Side-chain swaps in a nanobody against a DUF1292 protein

The target was a DUF1292 domain-containing protein from Eubacteriales.

Target sequence: MEKIKFKIEGSEEFDEFFVLASTVVAGCTYLLVTEDEEGDSDCYILLEKTSENMDEIAYEIVEDEVTLGSLSKIFEELIDDISIEQ

Starting nanobody, numbered sequentially along the chain: EVQLLESGGGLVQPGGSLRLSCAASGRSLSLFILAWFRQAPGKERELVSEIGIRNHANYADSVKGRFTISRDNSKNTLYLQMNSLKPEDTAVYYCNAKFKLAPLKSDYWGQGTLVTVSS

Co-folded model of the target and the binder:
């Protein structure tokens, strides 16, 4: 399972998440991630931020309820597809 | 809203087997953490087994090796295979689905299905 580290804005610490799925919506890349490898914890949706000045990929936790509702439906379909292929 | 409906309960002799099912409607369970709980008369409801969105299963010590939790996302259904049943397993069994996409969190329960293990 792919594991990512990202830096919370205003912090020197990196958080680690496991990537469950990813998708592109309206030119923006979103990741569905979880705090533990087993998927028994909270999930989050991260927005991949483009940063030309830092040469790094940054992420923002999506908290908008409407956006989360729409994206969760997309990820529900993606997770179903991944499970079928296995 | 998610509605959960359990089935498969009944009367069985010690050493017997039952398979419980929990069918969901209204929404896909793919991003839910799913669980079976049980409650015997006069006792508190207890976790029996839990399965994460990546199909990692956890079991109460009292059922390890005898019960198997599984899910079929294509049928939107959670299962509990119960083998080597004991009188102590007699309880109402409840299906539980937890949605934990922060900050969106929801917790849904079924009505329960009665399992009686008696000779």
């Amino acid at each position: 399972m792919e594991k990512i580290k990202f830096k919370i804005e205003g912090s020197e610490e990196f958080d680690e998440f496991f990537v469950l799925a990813s998708t592109v919506v309206a030119g923006c890349t979103y990741l569905l991630v979880t705090e533990d490898e087993e998927g028994d914890s909270d999930c989050y949706i991260l927005l991949e931020k483009t940063s030309e000045n830092m040469d790094e990929i940054a992420y923002e936790i999506v908290e908008d309820e409407v956006t989360l509702g729409s994206l969760s439906k997309i990820f529900e379909e993606l997770i179903d597809d991944i499970s079928i292929e296995q | 809203e998610v509605q959960l409906l359990e089935s498969g309960g009944g009367l069985v002799q010690p050493g017997g087997s039952l398979r419980l099912s929990c069918a969901a409607s209204g929404r896909s369970l793919s991003l839910f953490i799913l669980a079976w709980f049980r409650q015997a008369p006069g006792k508190e409801r207890e976790l029996v087994s839990e399965i994460g969105i990546r199909n990692h299963a956890n079991y109460a010590d009292s059922v390890k090796g005898r019960f198997t939790i599984s899910r079929d996302n294509s049928k939107n259904t959670l299962y509990l295979q119960m083998n080597s049943l004991k009188p102590e397993d007699t309880a109402v069994y409840y299906c539980n689905a937890k949605f934990k996409l922060a900050p969106l969190k929801s917790d849904y329960w079924g009505q329960g299905t009665l399992v009686t293990v008696s000779s």

All structures and binding outcomes were computed, and none was tested experimentally.

Mutant 1. The binder received p.Ile53Val/p.Asn58Gly/p.Leu101Ile. Its Ile53 had touched target Leu20, Asn58 had hydrogen-bonded to target Asp40, and Leu101 had rested against target Cys43, Tyr44, Ile45, Leu68 and Ser72. The mutant was predicted to bind worse, so the starting design remained the incumbent, the best so far. No reliable pose emerged to explain why.

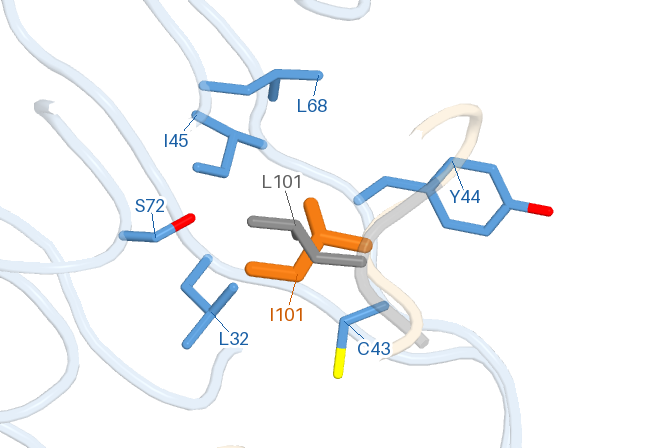
Binder p.Leu101Ile near target Cys43, Tyr44, Ile45 and Leu68, with the old side chain gray, the new orange and target residues blue. Each close-up shows one of several predicted models, with close polar atoms joined by dashes; the text counts only contacts that most of the models share.

Mutant 2. In p.Ser28Ala/p.Gly52Pro/p.Asn58Asp/p.Leu101Ile, two positions were revisited alongside binder Ser28, which had touched target Glu76, and Gly52, which had grazed the target's Glu38–Asp40 loop. The predicted effect was neutral, and the incumbent stayed. Binder Asp58 faced the like charge of target Glu38, while Ile101 touched target Leu32, Tyr44 and Ile45. New hydrogen bonds from binder Arg54 and Asn55 to the target backbone may have offset the repulsion.

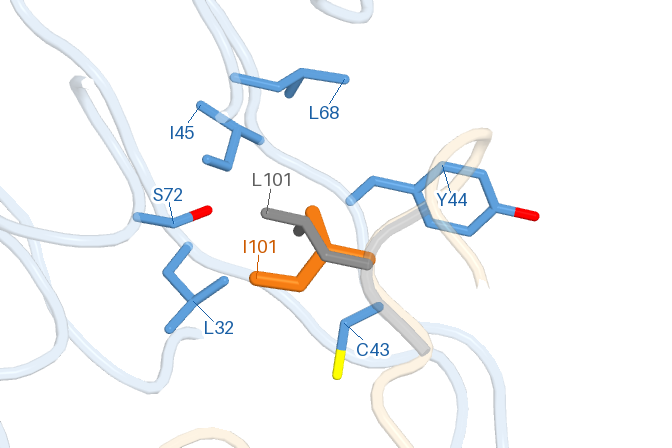
Binder p.Leu101Ile beside target Leu32, Tyr44 and Ile45.

Mutant 3. Next came p.Arg27Gln/p.Phe99Ser/p.Leu104Phe. Binder Arg27 had formed a salt bridge with target Glu76, Phe99 had brushed target Ser72 and Glu76, and Leu104 had leaned on target Glu65 and Leu68. The set was computed to be strongly unfavorable and was dropped. Without a dependable pose, no swap could be singled out.

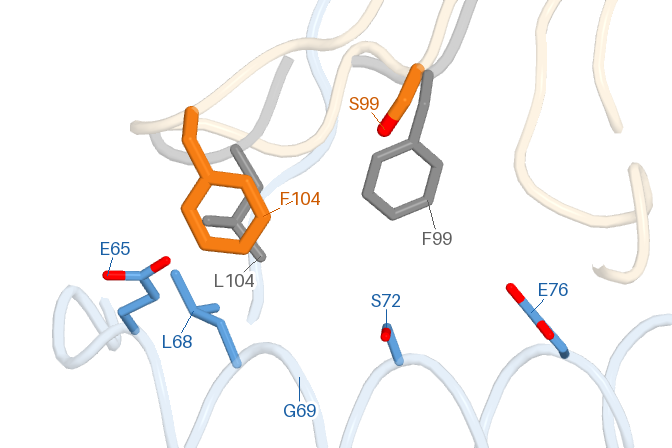
Binder p.Phe99Ser/p.Leu104Phe with target Glu65, Leu68, Ser72 and Glu76.

Mutant 4. The single swap p.Ser30His replaced a CDR1 serine that had touched target Glu76 and Ile79 and hydrogen-bonded to Asp80. The predicted effect was negative, and serine stayed. The binder's placement was uncertain, leaving it unclear why histidine fared poorly in this background.

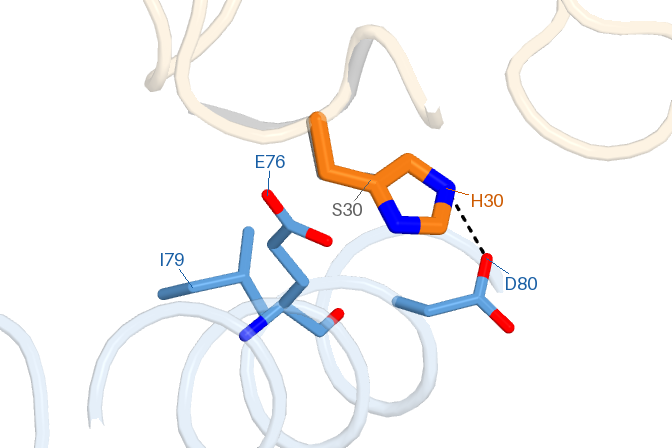
Binder p.Ser30His near target Glu76, Ile79 and Asp80.

Mutant 5. The swaps were p.Arg27Met/p.Ser30Arg/p.Leu31His/p.Ala102Met. The three CDR1 residues had all contacted target Glu76, with Leu31 also reaching target Ser72 and Phe75, while binder Ala102 had paired backbones with target Cys43. This was predicted to be severely damaging and was discarded. No trustworthy structure revealed the cause.

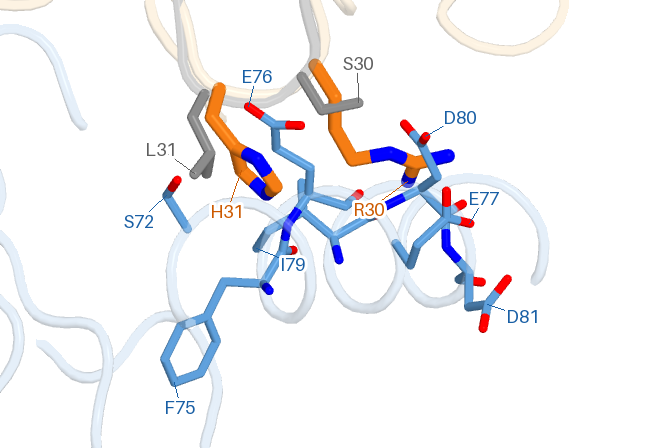
Binder p.Ser30Arg/p.Leu31His, overlaid on the incumbent's pose, near target Phe75, Glu76 and Asp80.

Mutant 6. With p.Asn58Lys/p.Pro103Ala/p.Leu104Phe, the binder changed at its contact with target Asp40 and at two CDR3 residues covering target Glu63, Glu65 and Leu68. It was predicted to bind far worse, so the incumbent stood. Its contacts could not be assigned reliably.

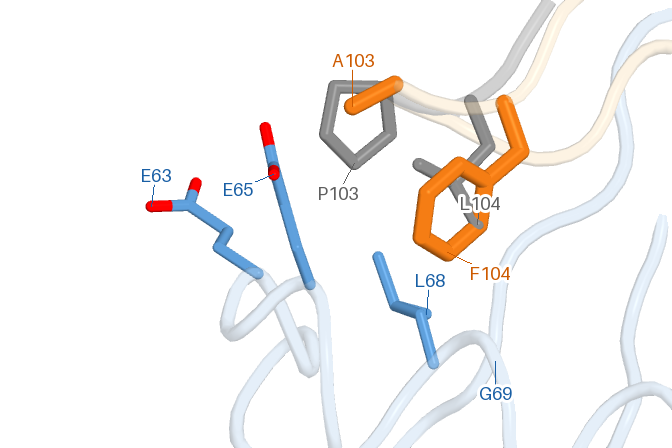
Binder p.Pro103Ala/p.Leu104Phe beside target Glu63, Glu65 and Leu68.

Mutant 7. Before p.Ile53Tyr/p.Asn58Lys/p.Phe99Tyr, binder Ile53 had touched target Leu20, Asn58 had bonded to target Asp40, and Phe99 had made only glancing contact. The predicted effect was positive, and this became the incumbent. Binder Tyr53 hydrogen-bonded to target Thr34 and the Ser41 backbone, and through its own backbone to Asp40. Binder Lys58 had no steady partner, Tyr99 stayed peripheral, and Arg27 lost its salt bridge. The reach and hydroxyl of Tyr53 plausibly suited this polar site, although the swap was not tested alone.

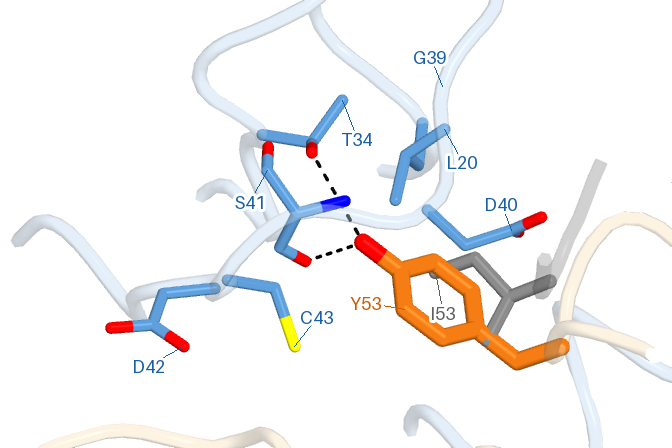
Binder p.Ile53Tyr with target Leu20, Thr34, Asp40 and Ser41.

Mutant 8. The swap p.Gly52Ser added a side chain where CDR2 had only skimmed target Asp40. It was computed to be highly favorable and was carried forward. Binder Ser52 hydrogen-bonded to the backbone of target Glu38 and nestled against Gly39 and Asp40. Neighboring Tyr53 traded its contacts with target Asp40 for others with Thr34, Gly39 and Asp42. A small hydroxyl-bearing side chain probably supplied a bond without crowding the loop.

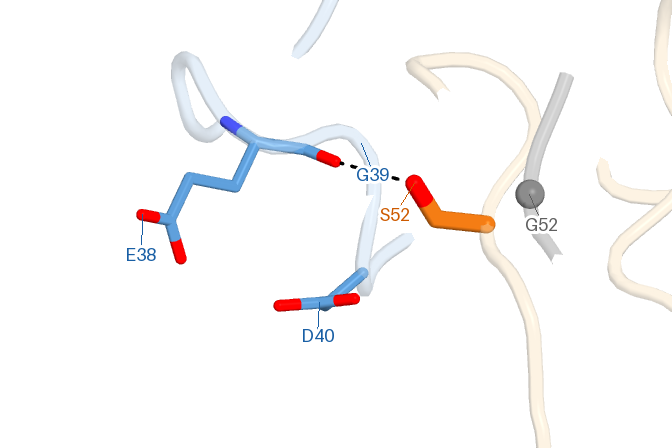
Binder p.Gly52Ser against target Glu38, Gly39 and Asp40.

Mutant 9. In p.Tyr99Asp, the binder exchanged a ring that had lightly touched target Ser72 and Glu76. The mutant was predicted to bind worse, and tyrosine stayed. Binder Asp99 made no lasting contact, and Tyr53 lost contacts with target Thr34 and Asp42. The ring may have supported the binder's loops, and an acid may also have been repelled by target Glu76.

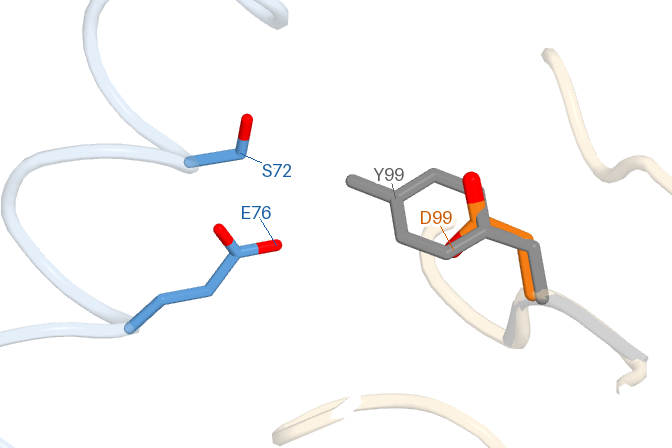
Binder p.Tyr99Asp near target Ser72 and Glu76.

Mutant 10. The swap p.Tyr53Asp replaced a ring that had touched target Leu20, Thr34, Gly39 and Cys43 and bonded to the Ser41 and Asp42 backbones. Its predicted effect was strongly negative, and it was not kept. Binder Asp53 merely grazed target Leu20 and Gly39. Aspartate was probably too short, and poorly matched to an acidic loop.

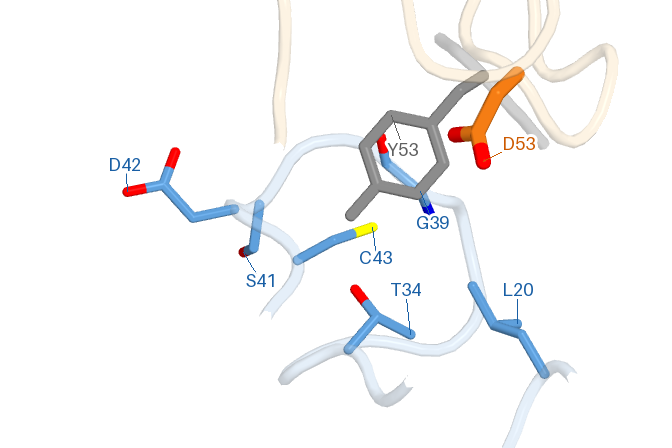
Binder p.Tyr53Asp with target Leu20, Thr34, Gly39 and Asp42.

Mutant 11. The binder took p.Ser30Gly/p.Lys58Arg/p.Lys100His/p.Leu101Ile. In the incumbent, Ser30 had bonded to target Asp80, Lys58 and Lys100 had formed salt bridges with target Asp40 and Asp42 respectively, and Leu101 had covered target Cys43–Ile45 and Leu68. The combination was predicted to be very damaging and was rejected. Binder Gly30 lost the hydrogen bond, Arg58 had no steady partner, and Ile101 shifted toward target Leu32. Binder His100 kept the backbone pairing with target Cys43 and hydrogen-bonded to Asp42, but losing both lysine salt bridges likely contributed.

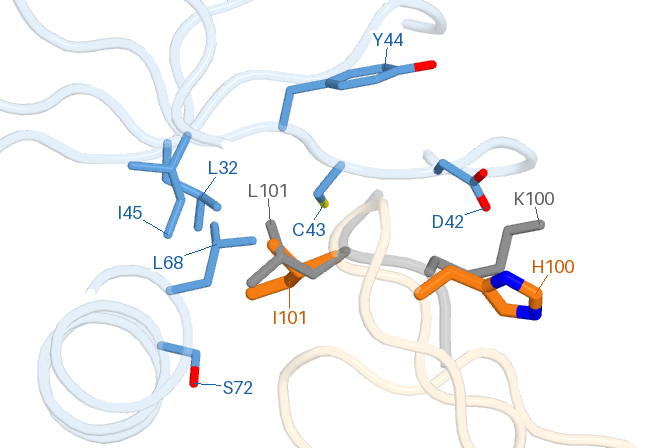
Binder p.Lys100His/p.Leu101Ile beside target Leu32, Asp42, Cys43 and Ile45.

Mutant 12. The set p.Ser30Arg/p.His56Lys/p.Tyr99Lys/p.Leu104Trp spanned all three binder loops. His56 had hydrogen-bonded to target Glu38 and Asp40, while the others had faced helical target residues, including Leu68 and Glu76. It was computed to be highly unfavorable, leaving the incumbent in place. The complex was too uncertain to interpret.

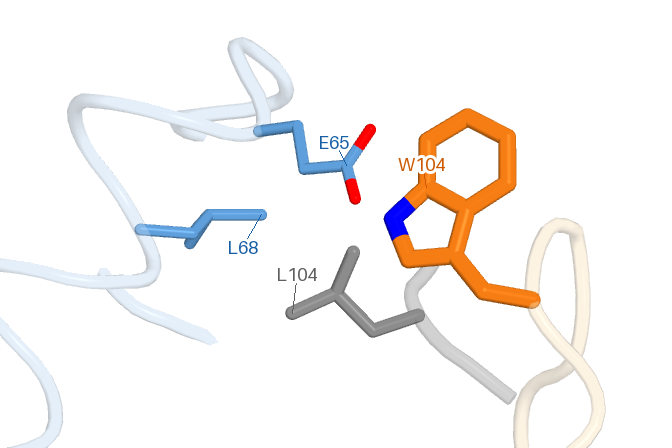
Binder p.Leu104Trp, overlaid on the incumbent's pose, near target Glu65 and Leu68.

Mutant 13. Before p.Arg27Gln/p.Ser28Ala/p.Ser30His/p.Asn55Gly, binder Arg27 and Asn55 had lacked steady partners, both serines had touched target Glu76, and Ser30 had bonded to target Asp80. The mutant was predicted to bind better and became the incumbent. Binder His30 kept serine's contacts and also lay against target Asp80, while the other new residues made little or no contact. The added packing may have helped, but histidine alone had been unfavorable in mutant 4, so any benefit apparently depended on accompanying or earlier swaps.

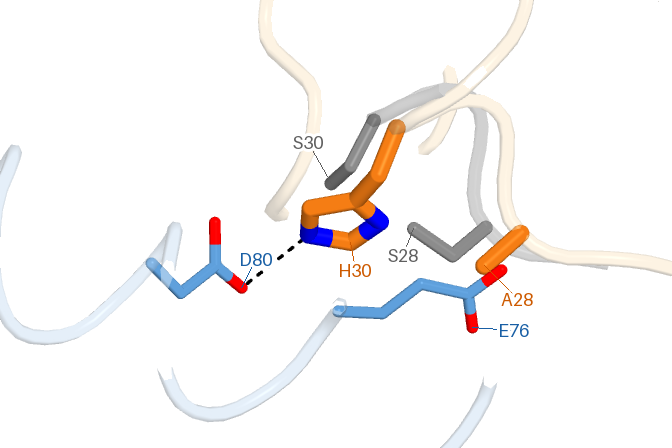
Binder p.Ser28Ala/p.Ser30His near target Glu76 and Asp80.

Mutant 14. The swaps were p.Arg54Tyr/p.His56Tyr/p.Lys100Asn. Binder Arg54 had bonded to the target's Glu37 backbone, His56 to target Glu38 and Asp40, and Lys100 to target Asp42. A large negative effect was predicted, and the incumbent stayed. Those bonds vanished, although both tyrosines still touched the target and binder Asn100 retained the backbone pairing. Removing positive charge opposite the acidic loop was the likely cost.

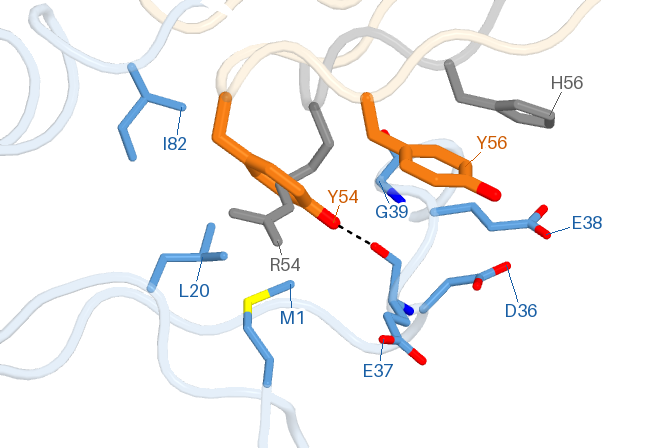
Binder p.Arg54Tyr/p.His56Tyr with target Met1, Leu20, Glu37 and Glu38.

Mutant 15. In p.Tyr53Thr/p.Arg54His/p.Leu104Arg, the binder changed two residues that had gripped the target loop around Gly39 and one that had rested on target Glu65 and Leu68. It was predicted to bind much worse and was set aside. No convincing pose was found, so a lost CDR2 grip remained conjecture.

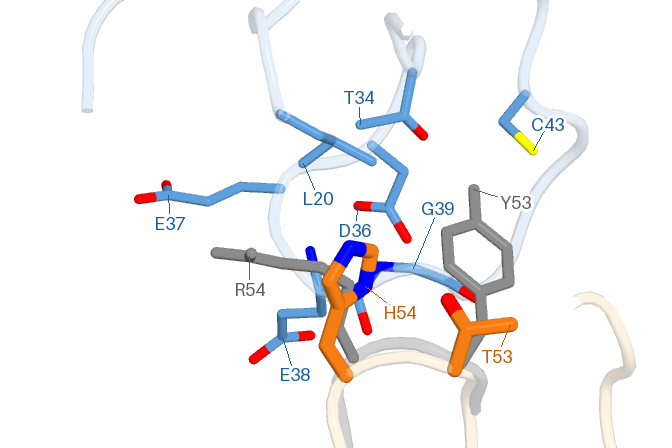
Binder p.Tyr53Thr/p.Arg54His, overlaid on the incumbent's pose, near target Thr34, Glu37 and Gly39.

Mutant 16. Before p.Leu31Ile/p.Tyr53Trp/p.Pro103Val, binder Leu31 had touched target Glu76, Tyr53 had bonded to target Thr34 and Ser41, and Pro103 had met target Glu63. The set was computed to be strongly unfavorable and was dropped. Binder Ile31 and Val103 kept those partners, whereas Trp53 touched target Leu20, Gly39 and Cys43 without tyrosine's hydrogen bonds. This suggested that aromatic bulk was insufficient, though the swap was not isolated.

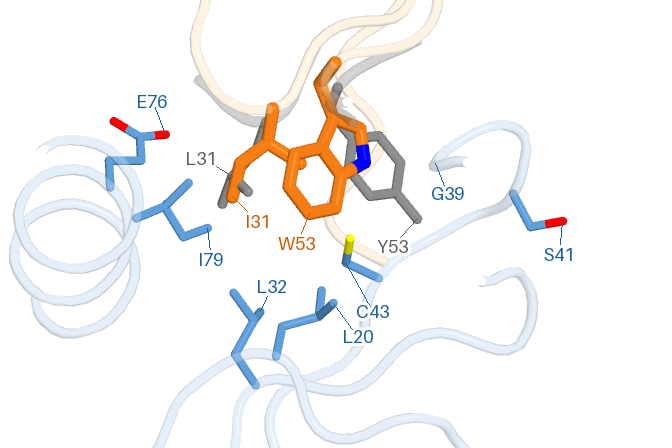
Binder p.Leu31Ile/p.Tyr53Trp with target Leu20, Gly39, Cys43 and Glu76.

The best design was mutant 13, which included the swaps of mutants 7 and 8. It had a confidently modelled interface and was predicted to bind far better than the start.

Final sequence: EVQLLESGGGLVQPGGSLRLSCAASGQALHLFILAWFRQAPGKERELVSEISYRGHAKYADSVKGRFTISRDNSKNTLYLQMNSLKPEDTAVYYCNAKYKLAPLKSDYWGQGTLVTVSS

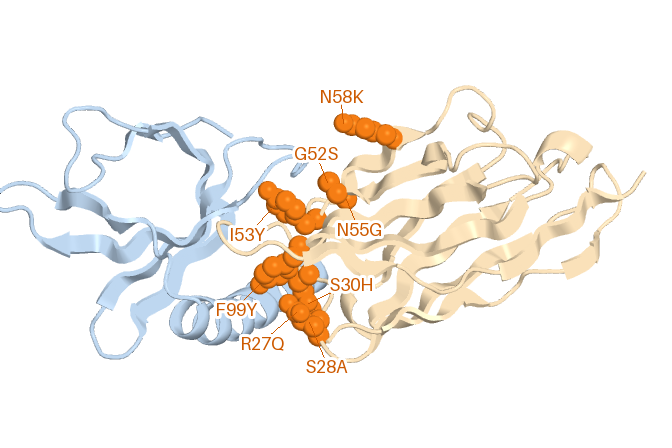
The final complex, with the target pale blue, the binder pale orange and side chains that differ from the start as orange spheres.

The predictions favored hydrogen-bond donors and positive charge facing the target's acidic Glu37–Asp42 loop. In the binder, single swaps supported a small serine at 52, tyrosine at 53 and, despite little contact, a ring at 99. Contacts and combined swaps pointed to binder Arg54, His56, Lys58 and Lys100 as the loop's other partners.

Binder positions 100 and 102 paired backbones with target Cys43, while nonpolar Leu101, Pro103 and Leu104 covered the surface around target Ile45, Glu63 and Leu68. Binder His30 and Leu31 met the target's helical Glu76–Asp80 stretch, with histidine favored only in the later background.

The predictions argued against aspartate at binder positions 53 and 99. More tentatively, since these swaps came in groups, they also disfavored removing the basic residues facing the loop or replacing Leu104 with something larger.